The target is an L,D-TPase catalytic domain-containing protein from Pseudomonadota.

Target sequence: MSLSPPALLPEAERADLIRVWKARRWMAVYRDGIERAAFPVALGFAPQGHKREQGDGRTPEGEYIISGRNPRSRFHLSLRVSYPGPDDALQAREHGVDPGGDIMVHGTPSGRDGDWTQGCIAVSDAHVEWLWQRVAIGTRIVIAP

Starting antibody Fv, numbered sequentially along each chain: VH: QVQLQQSGAELVKPGASVKLSCKASGYTFTDYFMYWVKQRPGQGLEWIGEIDPLTGKTNFNEKFKSKATLTVDKSSSTAYMQLSSLTSEDSAVYYCTRDFFGDYWGQGTLVTVSA VL: DIQMTQSPASLSVSVGETVTITCRASENIFNFLAWYQQKQGKSPQLLVYAADNLADGVPSRFSGSGSGTQYSLKINSLQSEDFGSYYCQHSYNGRYTFGGGTKLEIK

Predicted complex (target, then binder):
Amino acid sequence: MSLSPPALLPEAERADLIRVWKARRWMAVYRDGIERAAFPVALGFAPQGHKREQGDGRTPEGEYIISGRNPRSRFHLSLRVSYPGPDDALQAREHGVDPGGDIMVHGTPSGRDGDWTQGCIAVSDAHVEWLWQRVAIGTRIVIAP
Amino acid sequence: QVQLQQSGAELVKPGASVKLSCKASGYTFTDYFMYWVKQRPGQGLEWIGEIDPLTGKTNFNEKFKSKATLTVDKSSSTAYMQLSSLTSEDSAVYYCTRDFFGDYWGQGTLVTVSA
Amino acid sequence: DIQMTQSPASLSVSVGETVTITCRASENIFNFLAWYQQKQGKSPQLLVYAADNLADGVPSRFSGSGSGTQYSLKINSLQSEDFGSYYCQHSYNGRYTFGGGTKLEIK
Repeated sequence: MSLSPPALLPEAERADLIRVWKARRWMAVYRDGIERAAFPVALGFAPQGHKREQGDGRTPEGEYIISGRNPRSRFHLSLRVSYPGPDDALQAREHGVDPGGDIMVHGTPSGRDGDWTQGCIAVSDAHVEWLWQRVAIGTRIVIAP
Repeated sequence: QVQLQQSGAELVKPGASVKLSCKASGYTFTDYFMYWVKQRPGQGLEWIGEIDPLTGKTNFNEKFKSKATLTVDKSSSTAYMQLSSLTSEDSAVYYCTRDFFGDYWGQGTLVTVSA
Repeated sequence: DIQMTQSPASLSVSVGETVTITCRASENIFNFLAWYQQKQGKSPQLLVYAADNLADGVPSRFSGSGSGTQYSLKINSLQSEDFGSYYCQHSYNGRYTFGGGTKLEIK
């Protein structure tokens, strides 16, 4: 695989919203209210409930943005989710815990089944490659239970 | 159970229009895009277009953009396709199907265009 | 426009055999590929979505595979109820194109 992944497509061809439904294990990607793509996801190994602290294996729930792009991920390509947000951080501080972080949308190694991450949202390598060309920093991602 | 119940067969004359219906049940109608597909006798499948029942936004195969009109009635959970200026090329079975990967299909509506 | 080439157009096979049907796309479709079964006189039924995900209720003798431009549907130990037509379909970037179909007939 190349170390130089493709550039972002022109803005008009980019996604403006990503939705994840945790119960469905499903991601949908939109532009101007039209669904451009949809595909299955895998979640953290403790897939029910909002992430509260580092190491709990939960995938966050709420409204976030894509806050980073890493072409050298252990899991192929990765897109950073802006967890913890301000409310997440406040809640964790109130409970005396580390909220964790490094929640990504990333690819999937061969042989992985079910919900296997530490809280990230895993998709196939093909689907993260597709997302990479269309998802800029600032793109909204809404993760529902 | 999810069901898509389509309207009955149509025998129509060339030049006329026909409006086909697809009534959804067993799920929240506005949560899933609805897709329409054409199948001429003894031939393969051809995508016509799609509609978001929540917003009414549509996207069409360019081939059908001037032929088909897609609408919904949220209160009856029903999607509609109107085919205009009918010719013999429009004689086919028309299906509605739900979602990006077509997880549920209606039973199909036969449209026969005959003088 | 993405061209979809499905092969073979027809197969004559016996119960118990293993069958592979292929679809080739003219460009990378990023696993946005589904497989459908259509029995004569019936509507299509989803078998596989996103290239290799088996739809609910579909027997495990069916499997999908592939990436990039080449995709396959495999049927292990064919059963009598598996005869009919099979279609692939890409759903890349808001465009939807079906393959030409494969008619699976009893030998």

Every structure and outcome here reflects a computational prediction of the interface rather than an experiment.

The first design carried light-chain Phe32Tyr in CDR-L1, where the phenylalanine lay against the target's Ala37, Phe39, His127 and Trp130. The mutation was expected to reduce affinity greatly. No reliable binding pose emerged, perhaps because this largely nonpolar pocket could not accommodate a hydroxyl.

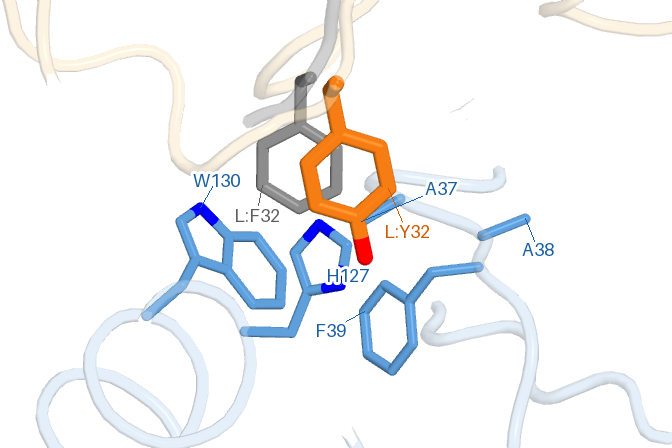
Light-chain Phe32Tyr overlaid on the earlier pose near target Ala37, Phe39, His127 and Trp130, with the old side chain gray, the new one orange and target residues blue. Dashes in these pictures mark polar contacts in a single prediction; the text follows the consensus of the predictions, so the two can differ.

The starting Fv, still the current lead, next received heavy-chain Tyr32Asn with light-chain Phe30Lys and Ala50Arg. The original residues touched, respectively, target Arg24; His127, Glu129 and Trp130; and Pro40. This design came out far behind in the prediction. Its placement was uncertain, and no single mutation could be blamed.

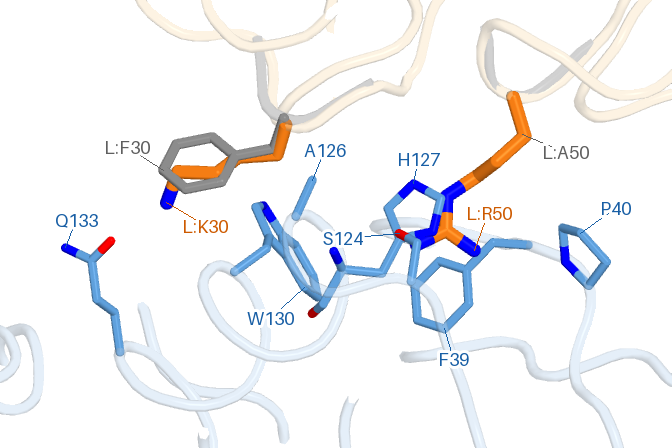
Light-chain Phe30Lys and Ala50Arg overlaid on the earlier pose near target Pro40, His127 and Trp130.

Heavy-chain Phe33Tyr and Pro53Thr were then combined with light-chain Tyr92Glu. Phe33 rested on target Ile34 and Glu35, Pro53 had no lasting contact, and Tyr92 lay against target Trp130 while hydrogen-bonding to Arg134. Predicted affinity was essentially unchanged, and the mutations were not kept. Tyr33 hydrogen-bonded to the target backbone at Gly33 and Glu35, Thr53 stayed uninvolved, and Glu92 hydrogen-bonded to Trp130. The new bonds may have offset the lost contacts.

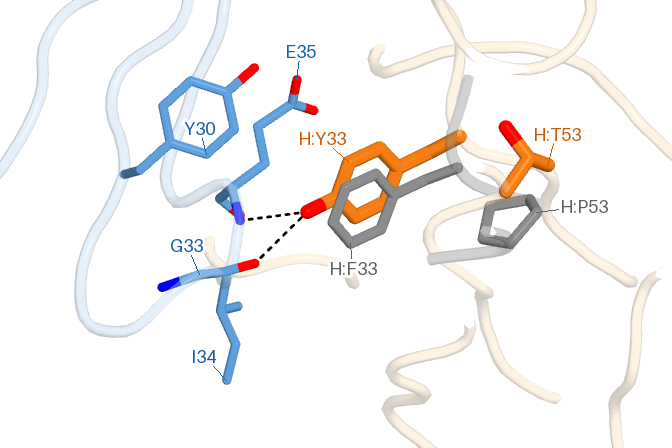
Heavy-chain Phe33Tyr and Pro53Thr with target Gly33, Ile34 and Glu35.

Heavy-chain Phe100Met replaced a CDR-H3 ring lying along the target strand at Arg36, Ala37 and Ala38. The design fell far behind the current lead in the prediction. Methionine touched Glu35, Ala37 and Ala38 but not Arg36, and new hydrogen bonds elsewhere did not compensate. A flat, rigid ring probably covered this strand better than a flexible chain.

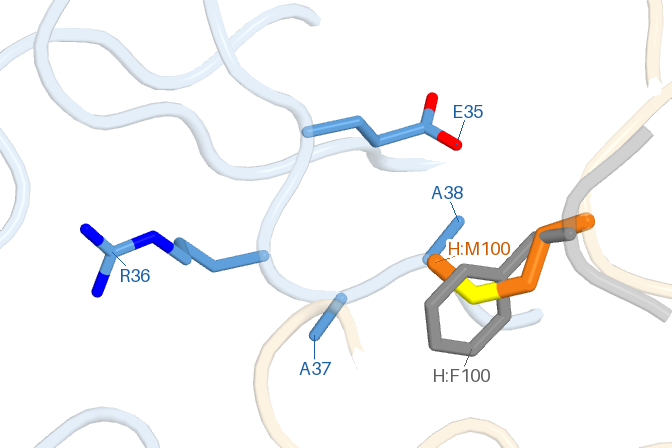
Heavy-chain Phe100Met beside target residues Glu35 through Ala38.

Light-chain Phe32Val altered the residue nestled among target Ala37, Phe39, His127 and Trp130. A large reduction in affinity was expected. The model could not settle on a pose, suggesting that valine, although hydrophobic, was too short to fill the pocket.

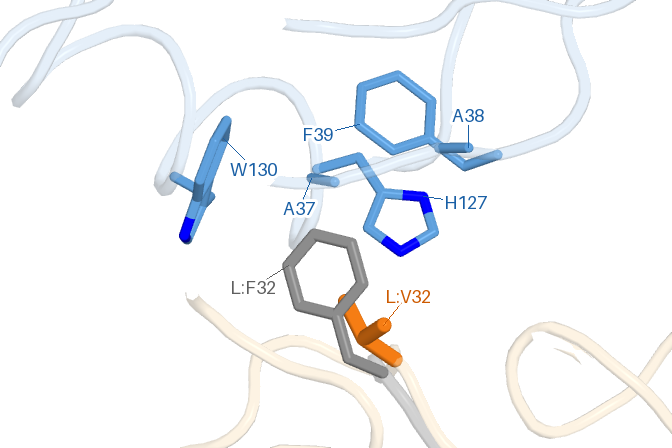
Light-chain Phe32Val overlaid on the earlier pose near target Ala37, Phe39, His127 and Trp130.

In the light-chain framework, Tyr49Lys replaced a ring that contacted target Trp26 and Pro40. This design came out behind in the prediction. Lysine still reached Trp26 but lost Pro40, so the broad aromatic face was probably better suited to spanning these nonpolar rings.

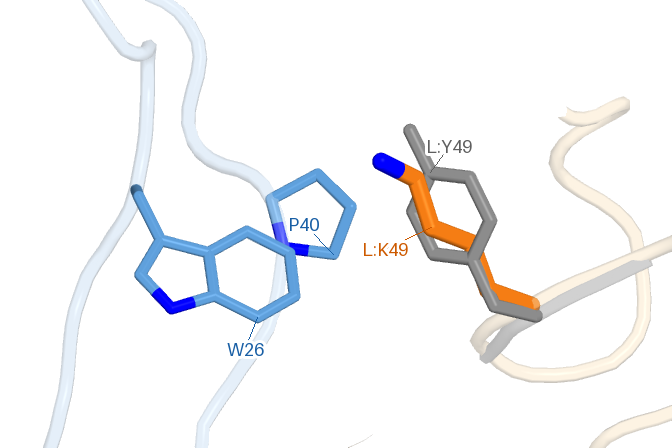
Light-chain Tyr49Lys with target Trp26 and Pro40.

Another design joined light-chain Phe30Tyr, Asn53Thr and Tyr92Val. Phe30 lay against target Glu129 and Trp130, with a backbone hydrogen bond to His127; Asn53 grazed Pro40; and Tyr92 engaged Trp130 and Arg134. Together the mutations were expected to reduce affinity. Tyr30 kept the old contacts and added a hydrogen bond to target Gln133, while Thr53 made no persistent contact. Val92 only brushed Arg36 and Trp130 and lost the bond to Arg134, a plausible but unisolated cause of the decline.

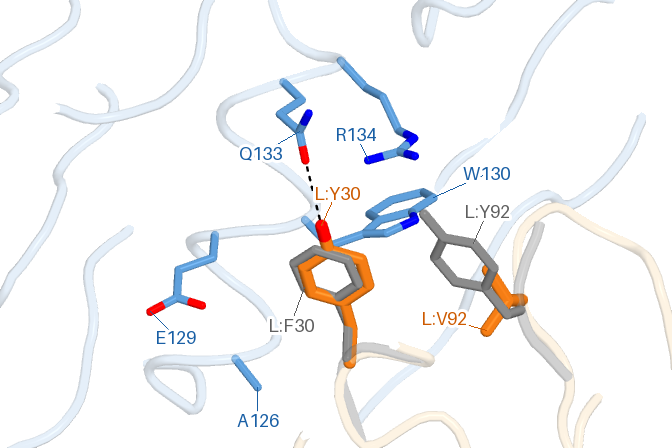
Light-chain Phe30Tyr and Tyr92Val with target Glu129, Trp130, Gln133 and Arg134.

Heavy-chain Tyr32Asp was tested with light-chain Phe30Trp and Gly94Glu. Tyr32 had touched target Arg24, Phe30 the helix at His127, Glu129 and Trp130, and Gly94, only faintly, Arg36. The prediction placed this design far behind. With no dependable pose, there were no contacts to explain why.

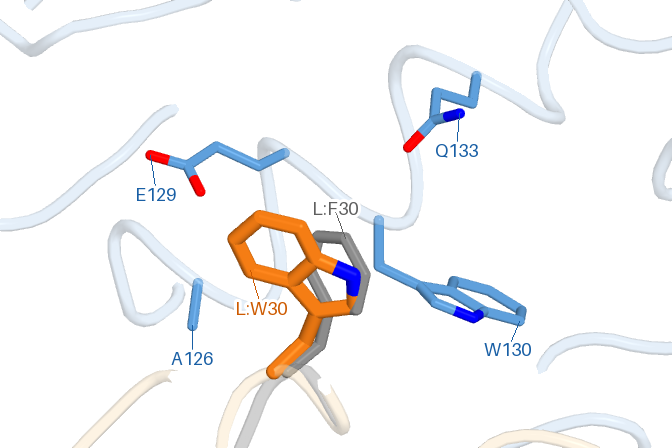
Light-chain Phe30Trp overlaid on the earlier pose near target Glu129, Trp130 and Gln133.

Heavy-chain Phe101Tyr added a hydroxyl to the CDR-H3 ring resting on target Trp26. The mutation was expected to enhance affinity, and this design became the current lead. Tyrosine retained Trp26 and hydrogen-bonded to the backbone of target Ala38, although light-chain Ala50 lost touch with Pro40. The hydroxyl probably helped because it found a partner without displacing the ring.

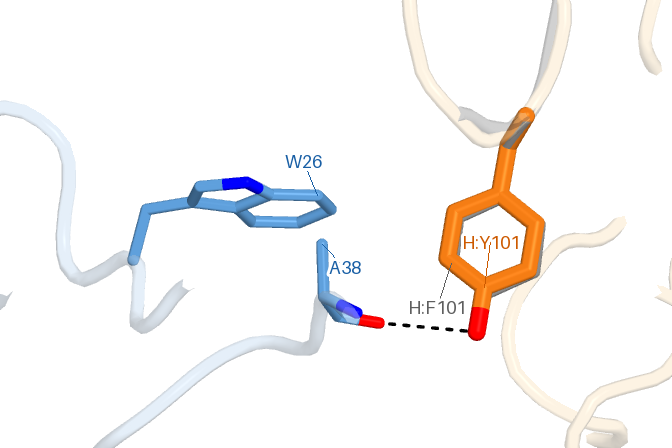
Heavy-chain Phe101Tyr with target Trp26 and Ala38.

Light-chain Phe30Tyr, Asn93Asp and Tyr96Arg were added to that lead. Phe30 contacted target His127, Glu129 and Trp130, Asn93 in CDR-L3 hydrogen-bonded to Trp130 and Arg134, and Tyr96 skimmed Glu35. The design came out ahead in the prediction, and all three mutations were carried forward. Tyr30 again reached Gln133, and Arg96 had no stable target contact. Asp93 formed salt bridges with target Arg36 and Arg134, plus a backbone hydrogen bond to Arg36. Pairing a carboxylate with these arginines offered a likely explanation, although no mutation was tested separately.

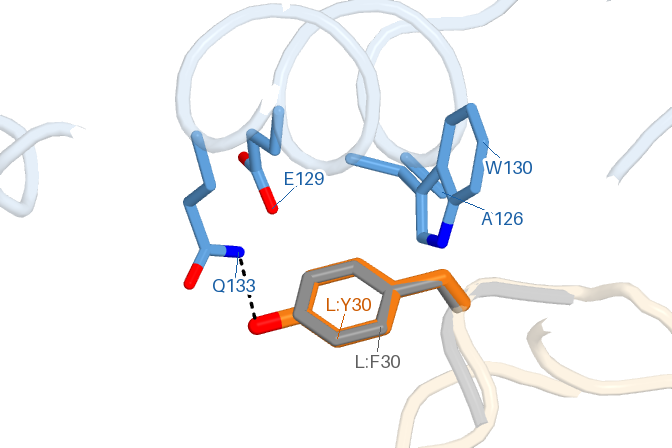
Light-chain Phe30Tyr with target Glu129, Trp130 and Gln133.

Light-chain Phe32Leu changed the occupant of the pocket formed by target Ala37, Phe39, His127 and Trp130. The design came out level with the current lead in the prediction and was not adopted. Leucine touched only Ala37 and Trp130, and light-chain Asp93 traded its Arg36 interactions for a hydrogen bond to Trp130. Longer than valine and lacking tyrosine's hydroxyl, leucine apparently supplied enough nonpolar bulk, at least in this background.

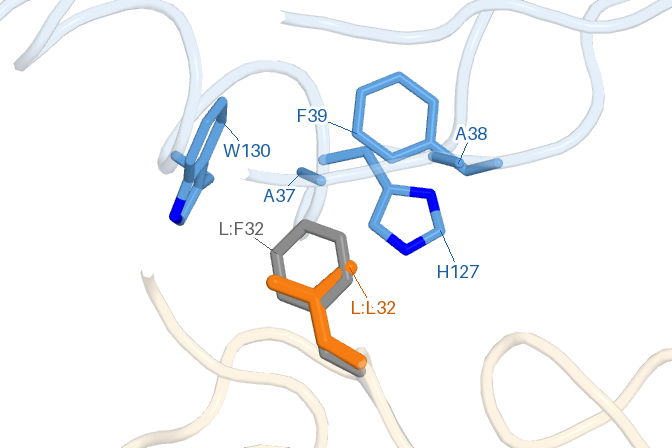
Light-chain Phe32Leu with target Ala37, Phe39, His127 and Trp130.

Light-chain Phe32Lys put a charged side chain in place of the same ring, between the target's Ala37 and Phe39 on one side and His127 and Trp130 on the other. Affinity was expected to drop sharply. No convincing pose was found, consistent with the cost of burying a charge.

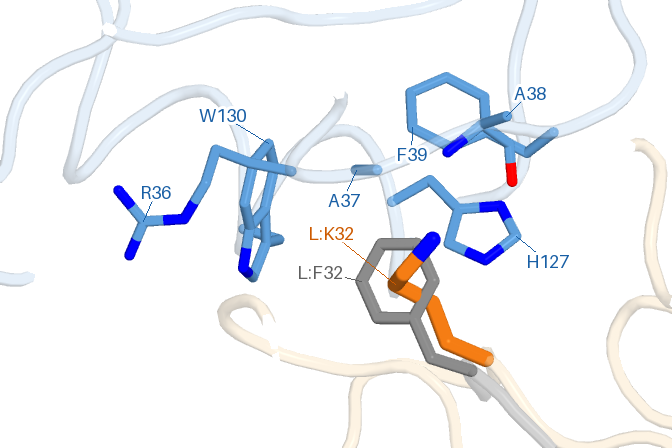
Light-chain Phe32Lys overlaid on the earlier pose near target Ala37, Phe39, His127 and Trp130.

Heavy-chain Tyr32Trp enlarged the CDR-H1 ring lying against target Arg24. Predicted affinity stayed about the same, so tyrosine was retained. Tryptophan also rested on Arg24, and heavy-chain Lys57 gained contact with target Ile34. Either ring seemed adequate against the arginine.

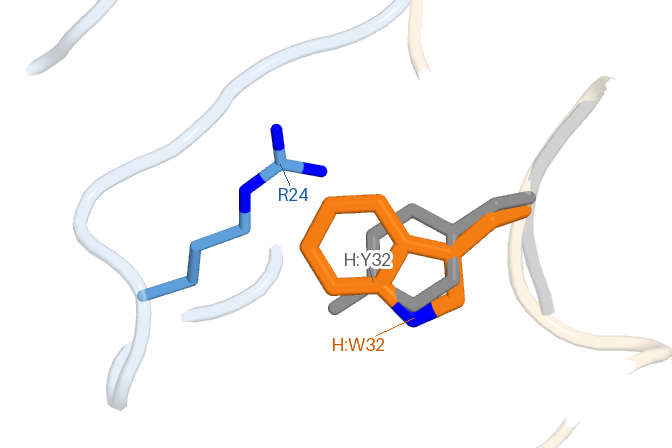
Heavy-chain Tyr32Trp with target Arg24.

Light-chain Tyr30Lys replaced the residue that contacted target Glu129 and Trp130 and hydrogen-bonded to His127 and Gln133. The prediction put it on a par with the current lead, which stood. Lysine kept the backbone bond to His127, touched Ala126 and formed a salt bridge with Glu129, perhaps compensating for the loss of Trp130 and Gln133.

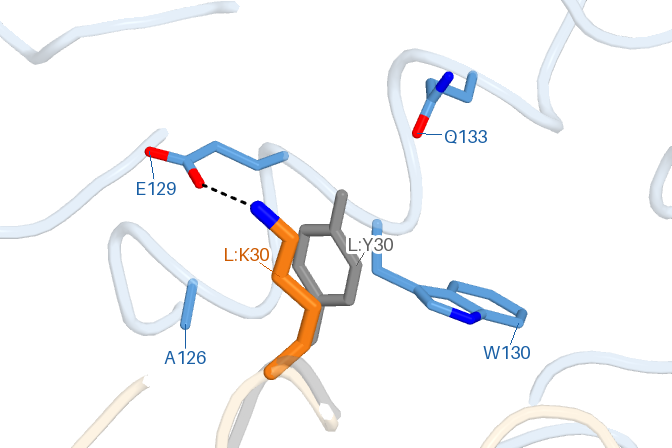
Light-chain Tyr30Lys with target Ala126, Glu129, Trp130 and Gln133.

The best design overall thus carried heavy-chain Phe101Tyr with light-chain Phe30Tyr, Asn93Asp and Tyr96Arg. It came out far ahead of the starting Fv in the prediction, with a confidently modelled interface.

Final sequence: VH: QVQLQQSGAELVKPGASVKLSCKASGYTFTDYFMYWVKQRPGQGLEWIGEIDPLTGKTNFNEKFKSKATLTVDKSSSTAYMQLSSLTSEDSAVYYCTRDFYGDYWGQGTLVTVSA VL: DIQMTQSPASLSVSVGETVTITCRASENIYNFLAWYQQKQGKSPQLLVYAADNLADGVPSRFSGSGSGTQYSLKINSLQSEDFGSYYCQHSYDGRRTFGGGTKLEIK

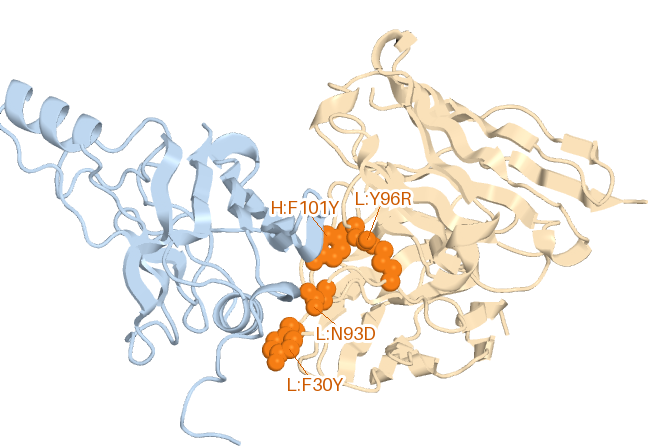
The final complex, with the target pale blue, the binder pale orange and the mutated side chains shown as orange spheres.

Against this target, the predictions favored a sizeable nonpolar residue, phenylalanine or leucine, at light-chain 32 beside target Ala37 and Trp130. They favored aromatic rings at heavy-chain 100, along the Arg36 to Ala38 strand, and at light-chain 49, across Trp26 and Pro40. Tyrosine at heavy-chain 101, reaching the target's Ala38 backbone, was the only improvement traced to a single mutation. Aspartate at light-chain 93, facing target Arg36 and Arg134, was favored as part of a combination. Light-chain 30 accepted tyrosine or lysine, and heavy-chain 32 tyrosine or tryptophan. The predictions argued against short, hydroxyl-bearing or charged side chains at light-chain 32, and against trading the rings at heavy-chain 100 or light-chain 49 for flexible chains.